# Fitting a minibinder to Vibrio dihydrofolate reductase

A surface that mixes nonpolar patches with charged side chains and exposed backbone poses a problem of balance. A binder gains by covering nonpolar groups, but each polar group it removes from water needs a new partner. The site considered here, on dihydrofolate reductase from Vibrio, is such a surface, and the binder is a helical protein of 93 residues. All structures and shifts in binding are computed predictions, and none has been checked by experiment.

Target sequence: MITIISAVDSKFAIGKGNKLPWNCPSDLKFFKRETLNKIIVMGANTWDSLSKYTRPLPDRINCVLSKSELVLPDGVMHFRSLEEVLNLAEANDVYIIGGAGVYRQFVDFCDRMILTHLDIEVVDADTFFPKFTPVSAKKITSGVDEASGIGYEIIEYKMK

Starting binder: SREREIKRIIRRRRPKYYKRLRRALKEYAEENGGIDPRLYAMMMSLIDKAEEAFRRAVASGDDDIFSEASDRLYILLWLLMNGNDDALRKLAQ

The two are predicted to dock like this:
């Protein structure tokens, strides 16, 4: 099963200057708990954006999808093609965690999307989540993050 | 099951992760001009609590224990490493 997971602003922005343009601890906690004990797949740019002190993300099997040669720590998998990830997903729950290029590759192949919709608009965002057409939608939860004051709604979209 | 095998791989790696994380936090402080001593002590305590919760889960045969310590540690690490001092100070209190 392939799940795309992301946070988006009101205009479906996901980044600015190769950084996450917000800090929402409630979304971080949800992301950790949703991906815990799962296989996570990310692009090389997303891997590079993770702090060198804390990557790979703990308690998950980290996979990097890139055609380029990479030097990766022990226990981090390297996939060079979409097809390799599709084969992995035949027997495993796989979470696609970004960035935009990887989301675009998987939007037509994923079984579901779990999106955190943040009630903000990022000024001068340069990276956006791809357009998609879900079969159905279900609210998982909503709230206001106390630390940031950001309102959020977490929605599961079924794509098949 | 494949899910059970993945959980076994992750569980085997977790003790090494806590050791590596303590080292990484020290290295971060040394390379970035220090870290607030109270925050450093809190994060080290959260690592100890997360590791203890893991040991109890293994001892009781429980596969899916979430701990408040591990959640708070994950958030604080992310805020620290991404340089969000205002949010970090608020959550560290």
């Amino acid at each position: 099963m392939i799940t795309i997971i992301s946070a988006v602003d009101s205009k479906f922005a996901i980044g600015k200057g190769n950084k996450l343009p917000w800090n929402c601890p409630s979304d971080l906690k949800f992301f950790k708990r949703e991906t815990l004990n799962k296989i996570i797949v990310m692009g090389a740019n997303t891997w590079d954006s993770l702090s060198k002190y804390t990557r790979p993300l703990p308690d998950r099997i980290n996979c990097v999808l890139s055609k380029s040669e990479l030097v990766l720590p022990d226990g981090v998998m390297h996939f060079r093609s979409l097809e390799e990830v599709l084969n992995l997903a035949e027997a495993n729950d796989v979470y696609i965690i970004g960035g935009a290029g990887v989301y675009r590759q998987f939007v037509d192949f994923c079984d579901r999307m779990i999106l955190t919709h943040l009630d903000i608009e990022v000024v001068d965002a340069d990276t956006f989540f791809p357009k998609f057409t879900p079969v159905s939608a279900k609210k998982i939860t909503s709230g206001v993050d106390e630390a940031s004051g950001i309102g959020y709604e977490i929605i599961e979209y079924k794509m098949k | 099951s494949r899910e059970r095998e993945i959980k076994r791989i992750i569980r085997r790696r977790r003790p090494k992760y806590y050791k590596r994380l303590r080292r990484a936090l020290k290295e971060y402080a040394e390379e970035n001009g220090g870290i607030d001593p109270r925050l450093y002590a809190m994060m080290m305590s959260l690592i100890d609590k997360a590791e203890e919760a893991f040991r109890r889960a293994v001892a009781s045969g429980d596969d899916d224990i979430f701990s408040e310590a591990s959640d708070r540690l994950y958030i604080l690490l992310w805020l620290l490493m991404n340089g969000n001092d205002d949010a970090l100070r608020k959550l560290a209190q």

The binder's long helix 1 runs past target Ile39, Asp59 and Tyr53. Helix 3 lies against the target helix bearing Leu28 and Lys32, and helix 4 reaches target Ala147. Each trial alters the parent, meaning the best design so far, and is compared with it. Target residues are labelled as such; all others belong to the binder.

## Trial 1: Tyr74Arg

Tyr74, on helix 3, rests against target Leu28 and Lys32. Replacing it with arginine is predicted to destabilize the complex severely, and the parent is kept.

The variant has no reliable bound arrangement from which to read contacts. A likely explanation is that it gives up an aromatic ring beside a leucine and brings a positive charge near target Lys32.

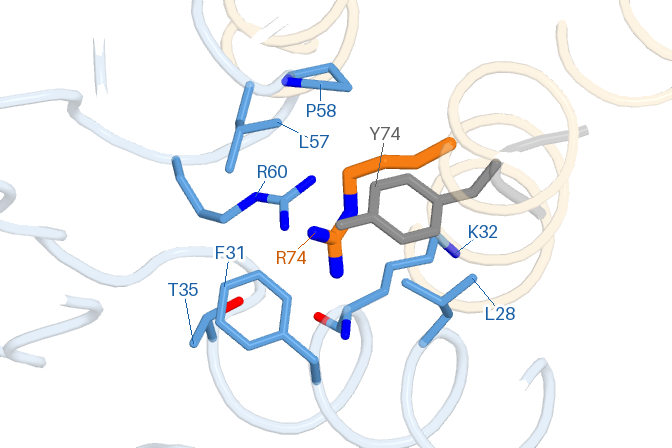
Tyr74Arg laid onto the parent's pose, with the old side chain gray, the new one orange and target residues, including Leu28, Phe31, Lys32 and Arg60, blue. Throughout, dashed lines are the polar contacts of just the one model drawn; some don't hold up in repeat predictions, and the text doesn't count them.

## Trial 2: Arg2Ser/Tyr74Phe

Arg2, at the start of helix 1, only grazes target Ala91 and Asn92. It becomes serine, while Tyr74, against target Leu28 and Lys32, loses its hydroxyl. The pair comes out ahead in the prediction and becomes the parent.

Ser2 hydrogen-bonds to target Asn92 and the backbone of target Ala91, and Phe74 lies against target Phe31 and Lys32. Elsewhere, Glu3 loses its salt bridge to target Lys38, and Asn32 its hydrogen bond to target Tyr53. Either the anchored helix end or the less polar ring could outweigh these losses, and the trial does not separate them.

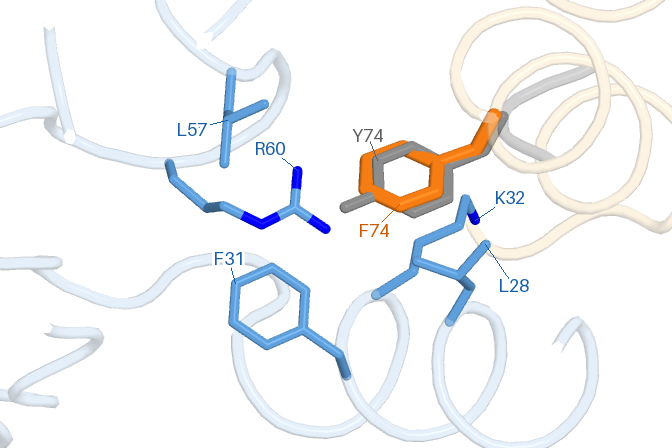
Tyr74Phe among target Leu28, Phe31, Lys32, Leu57 and Arg60.

## Trial 3: Tyr28Phe

Tyr28, on helix 1, leans on target Tyr53. Conversion to phenylalanine is predicted to be harmless but no improvement, so the parent stays.

Phe28 keeps the same contact, which suggests that the hydroxyl adds little here.

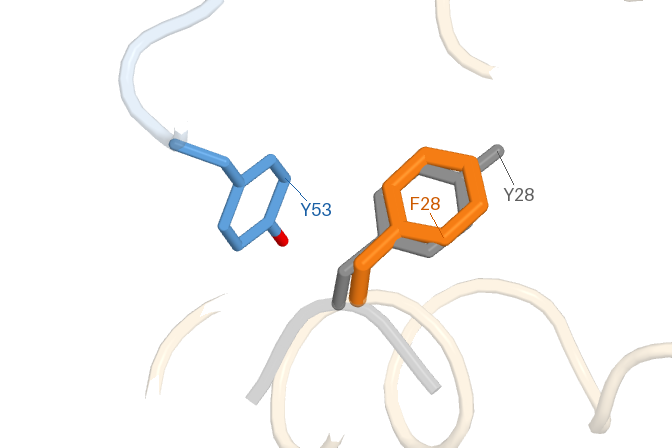
Tyr28Phe beside target Tyr53.

## Trial 4: Arg14Asn/Asn82Ala

Arg14, on helix 1, forms a salt bridge with target Asp59, whereas Asn82, on helix 3, has no lasting contact with the target. With asparagine at 14 and alanine at 82, the design ranks far lower and is discarded.

No dependable pose emerges. Loss of the salt bridge is a plausible cause, since asparagine is short and neutral, but a contribution from Asn82Ala cannot be excluded.

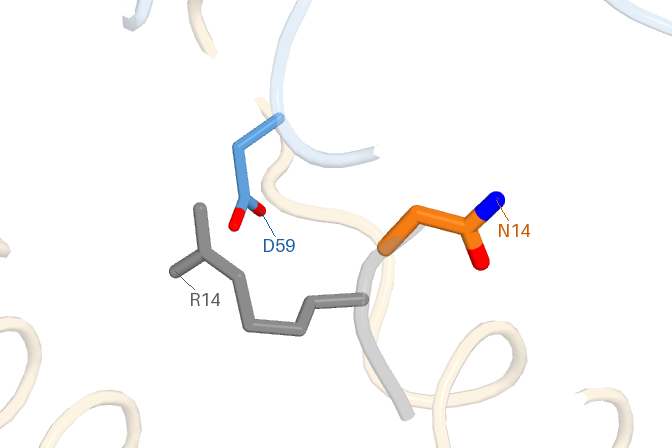
Arg14Asn with target Asp59.

## Trial 5: Phe66Tyr/Asn82Ser

Phe66, in the loop before helix 3, touches target Arg33 and here gains a hydroxyl. Asn82, which lacks a regular partner, becomes serine. The prediction is essentially unchanged, and neither change is retained.

Tyr66 contacts target Arg33 and Leu36, and Ser82 hydrogen-bonds to target Asn23. A new hydrogen bond may yield little when it merely replaces one to water.

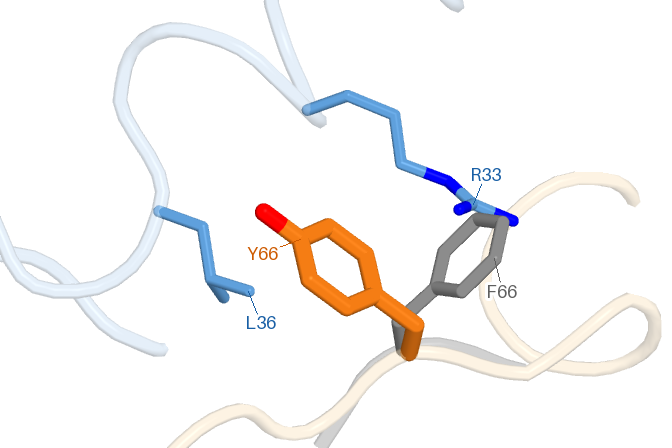
Phe66Tyr next to target Arg33 and Leu36.

## Trial 6: Lys7Gln/Phe74Trp

Lys7, on helix 1 against target Asn37, becomes glutamine. Phe74, against target Phe31 and Lys32, grows to tryptophan. This variant ranks level with the parent, which remains in place.

Gln7 still meets target Asn37. Trp74 hydrogen-bonds to the backbone of target Leu28 and touches target Leu28, Phe31, Lys32, Leu57, Pro58 and Arg60, but Leu77 loses contact with target Thr54. The site apparently has room for a larger ring, although its wider reach may be offset by that loss or by the change at position 7.

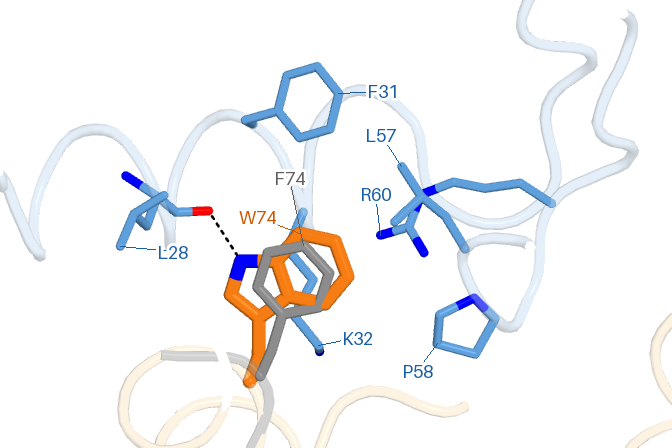
Phe74Trp among target Leu28, Phe31, Lys32, Leu57, Pro58 and Arg60.

## Trial 7: Ala87Leu

Ala87, on helix 4, makes no consistent contact with the target. Leucine in its place is predicted to stabilize the complex greatly, and this design becomes the parent.

Leu87 reaches target Asn23, Ala147 and Ser148, spanning loops that are distant in sequence. It probably fills space that a methyl group leaves open, burying surface without burying a new charge. Because the change is made alone, the gain can be assigned to it.

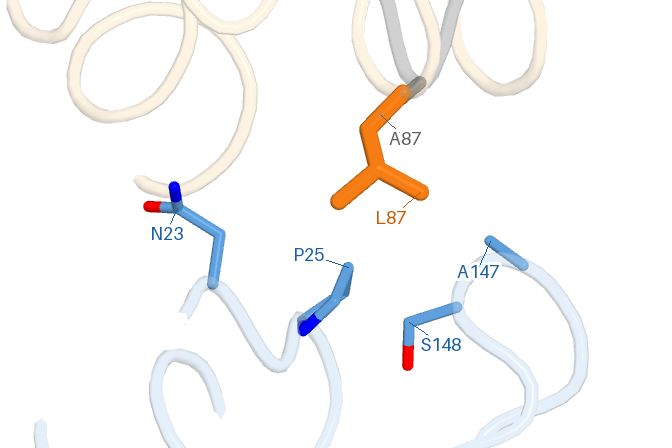
Ala87Leu with target Asn23, Pro25, Ala147 and Ser148.

## Trial 8: Ile10Arg

Ile10, on helix 1, nestles among target Asn37, Asp59, Arg60 and Ile61. The arginine variant comes out far behind in the prediction and is dropped.

Arg10 forms a salt bridge with target Asp59 and a hydrogen bond to target Asn37, but no longer touches target Arg60 or Ile61. Glu3 and Ile6 gain contact with target Asn37, and Ile65 gains a backbone hydrogen bond with target Lys32. However, Ile6 leaves target Ile39, and Ser2 loses its bond to target Ala91. The long, charged side chain seems to unseat helix 1, at a cost the new contacts do not repay.

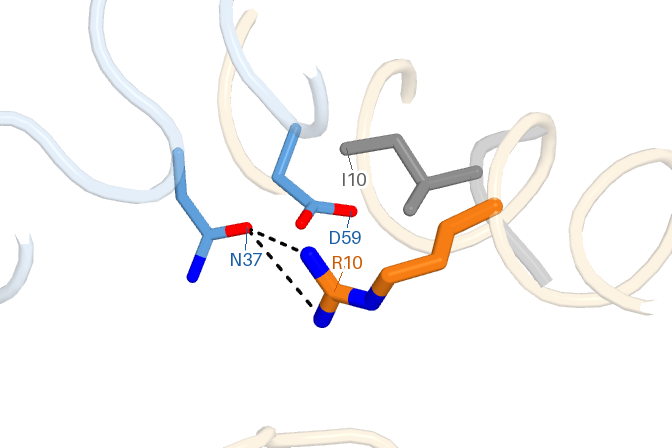
Ile10Arg near target Asn37 and Asp59, with the parent laid onto the new pose.

## Trial 9: Tyr17Glu/Ala24Trp

On helix 1, Tyr17 covers target Pro58 and Ala24 sits against target Tyr53. Substituting glutamate and tryptophan, respectively, is predicted to be very harmful, so the parent is retained.

The variant cannot be placed on the target with confidence. Glutamate removes a ring from a proline, generally a favorable pairing, and tryptophan may be too bulky where alanine already reaches the target. Either or both could be responsible.

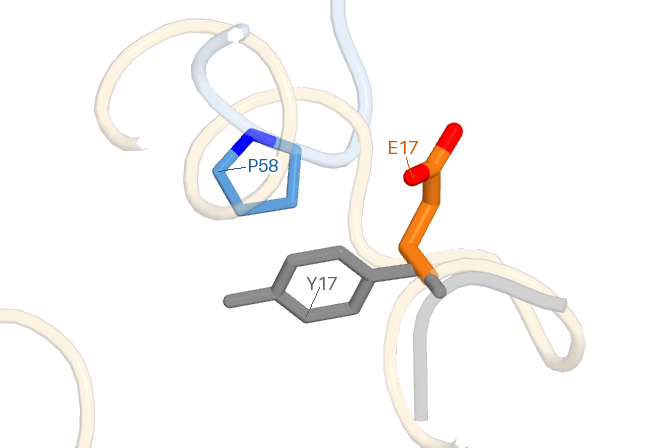
Tyr17Glu beside target Pro58, with the variant laid onto the parent's pose.

## Trial 10: Ser2Gly/Leu87Ala

Ser2, hydrogen-bonded to target Ala91 and Asn92, becomes glycine. Leu87, against target Asn23, Ala147 and Ser148, returns to alanine. The result ranks much lower, and Ser2 and Leu87 are kept.

Gly2 only brushes the serine's former partners, and Ala87 has no stable contact. Given trial 7, removal of the leucine probably explains much of the decline. The glycine's share is unknown.

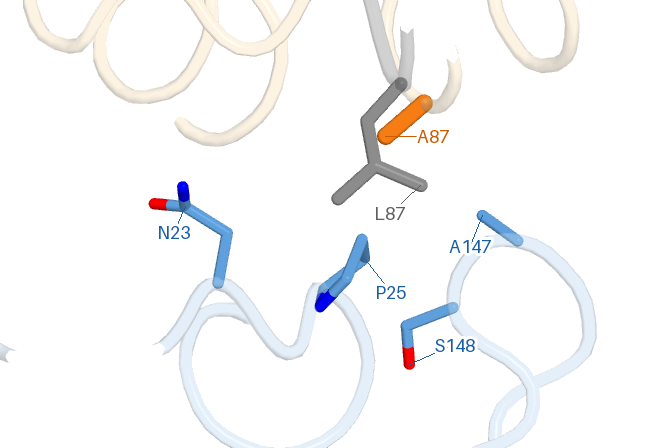
Leu87Ala with target Asn23, Pro25, Ala147 and Ser148.

## Trial 11: Ile10Glu

Glutamate replaces Ile10 in its niche among target Asn37, Asp59, Arg60 and Ile61. The change is predicted to destabilize the complex and is not carried forward.

Glu10 touches target Asp59 and hydrogen-bonds to its backbone, but this brings like charges close together. Added contacts from Ile6 to target Asn37 and Lys38, and from Leu87 to target Pro25, do not compensate. Since both signs of charge fare poorly at position 10, the common cause is probably the loss of compact nonpolar packing.

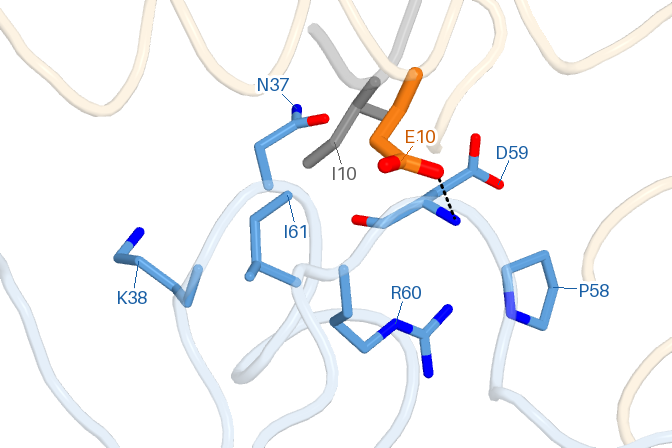
Ile10Glu among target residues including Asn37, Asp59, Arg60 and Ile61.

## Trial 12: Asp64Gly

Asp64, in the loop before helix 3, makes only glancing contact with target Asn37. Glycine here is predicted to be harmless, without displacing the parent.

Gly64 has no persistent partner, and Ile10 slips away from target Ile61. The aspartate side chain appears to contribute little to the interface.

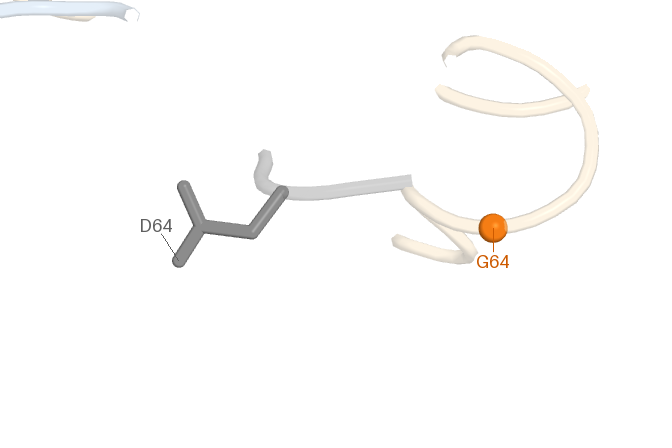
Asp64Gly, with the parent laid onto the new pose and no target residue near enough to be drawn.

## Trial 13: Ala24Asn/Asn84Asp

Ala24, against target Tyr53, becomes asparagine. Asn84, which touches target Asn23 from the loop before helix 4, becomes aspartate. Together the changes are predicted to be helpful, giving a new parent.

Asn24 stays against target Tyr53 and adds a hydrogen bond to its backbone. Asp84 hydrogen-bonds to target Asn23, and Leu87 gains contact with target Pro25. Short polar side chains seem well placed to turn simple contacts into hydrogen bonds, though neither change can be credited alone.

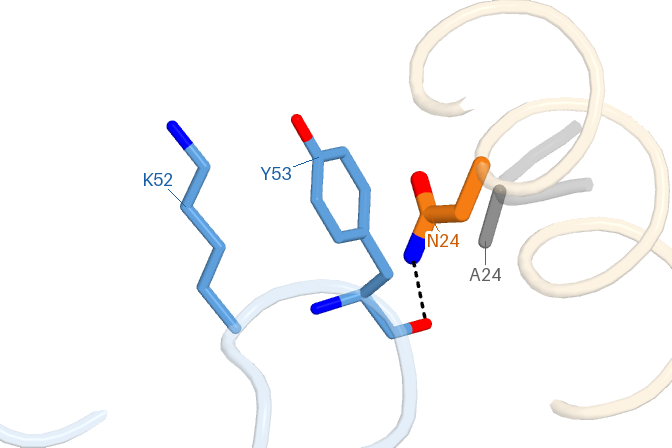
Ala24Asn beside target Lys52 and Tyr53.

## Trial 14: Tyr28Phe

Tyr28 now shares target Tyr53 with Asn24, a helical turn away. With phenylalanine at 28, the design ranks about the same as the parent, and tyrosine is kept.

The ring contact persists, so the hydroxyl looks dispensable beside this new neighbor too.

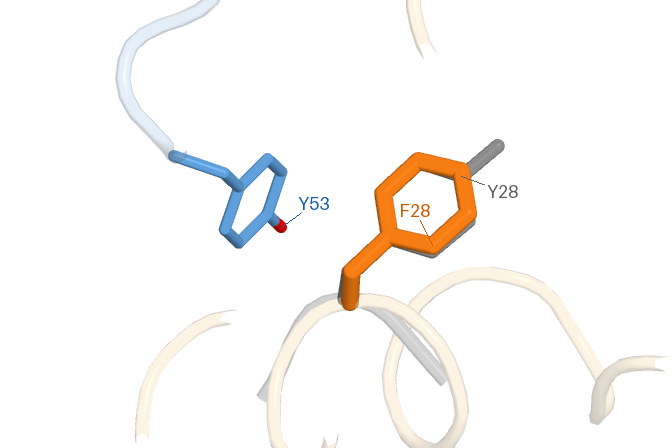
Tyr28Phe and target Tyr53.

## Trial 15: Ile10Val/Phe66Tyr

Ile10, among target Asn37, Asp59, Arg60 and Ile61, is shortened to valine. Phe66, against target Arg33 and Leu36, becomes tyrosine. The variant comes out neither ahead nor behind in the prediction, and the parent stands.

Val10 preserves the isoleucine's contacts, Tyr66 keeps only target Arg33, and Ile6 picks up target Asn37. Valine is branched and nonpolar like isoleucine, which probably explains why it is tolerated where the charged residues are not.

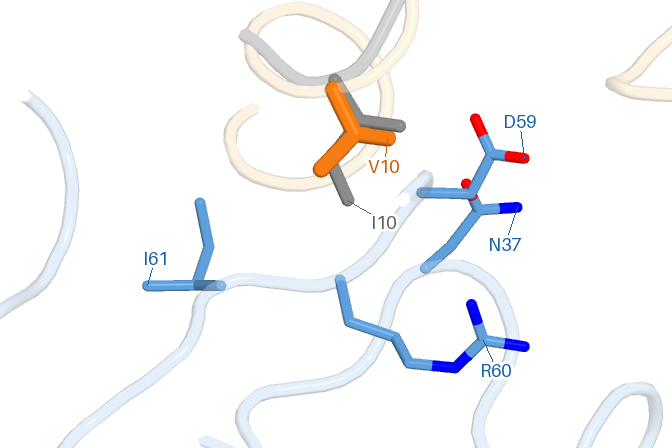
Ile10Val among target Asn37, Asp59, Arg60 and Ile61.

## Trial 16: Tyr28Phe/Asn82Ser

Phenylalanine replaces Tyr28 against target Tyr53, and serine replaces the unengaged Asn82. The predicted stability of the complex hardly moves, and neither change is adopted.

Phe28 holds the ring contact, and Ser82 again hydrogen-bonds to target Asn23. As in trial 5, that bond brings no evident gain, perhaps because water serves equally well.

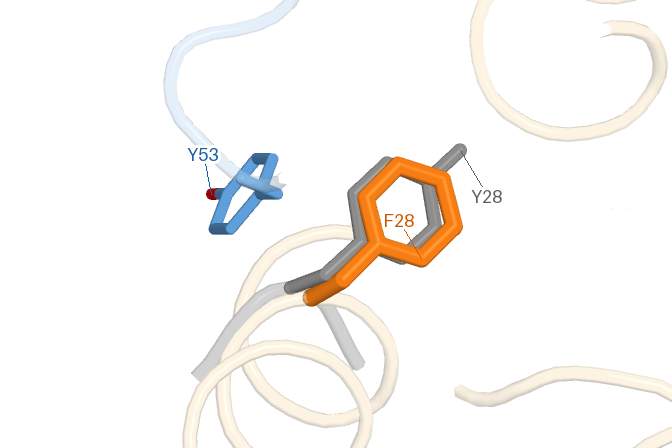
Tyr28Phe shown with target Tyr53.

## The resulting design

The best design is that of trial 13, which carries Arg2Ser/Ala24Asn/Tyr74Phe/Asn84Asp/Ala87Leu. It ranks far higher than the starting binder, and its interface is predicted with confidence.

Final binder: SSEREIKRIIRRRRPKYYKRLRRNLKEYAEENGGIDPRLYAMMMSLIDKAEEAFRRAVASGDDDIFSEASDRLFILLWLLMNGDDDLLRKLAQ

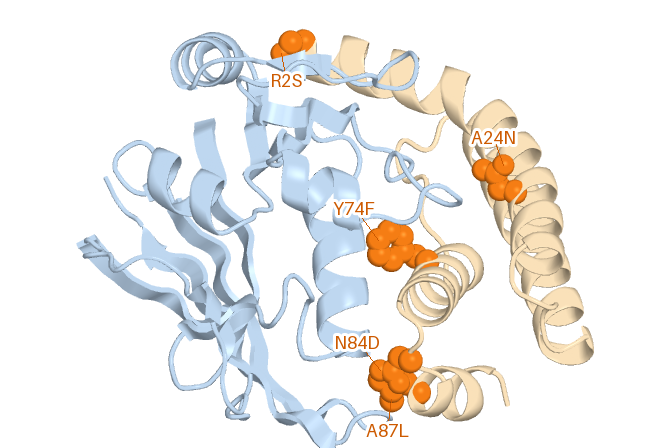
The whole final complex, with the target pale blue, the binder pale orange and side chains that differ from the start as orange spheres.

## What this target wants from a binder

The predictions favor nonpolar side chains sized to their sites. The clearest case is leucine at 87, against target Asn23, Pro25, Ala147 and Ser148. Position 10 suits isoleucine or valine, despite the charged target residues around it. Position 74 suits an aromatic ring near target Phe31 and Lys32, and position 28 accepts either tyrosine or phenylalanine against target Tyr53. Ile75, Leu77, Trp78 and Met81 extend the packing along helix 3, and Asp71 pairs with target Lys32 and Arg33, although none of these is varied.

Around this packing, the favored designs place short hydrogen-bonding residues: serine at 2 for target Ala91 and Asn92, asparagine at 24 for the backbone of target Tyr53, and aspartate at 84 for target Asn23. They also keep Arg14 opposite target Asp59 and Tyr17 over target Pro58. These preferences rest on paired changes and are therefore less certain.

The predictions disfavor either charge at 10, arginine at 74, alanine at 87 and possibly a bulky ring at 24, while the changes to Gly64, Tyr66 and Ser82 offer little. An added polar contact does not by itself improve predicted binding, least of all when it costs well-fitted nonpolar packing.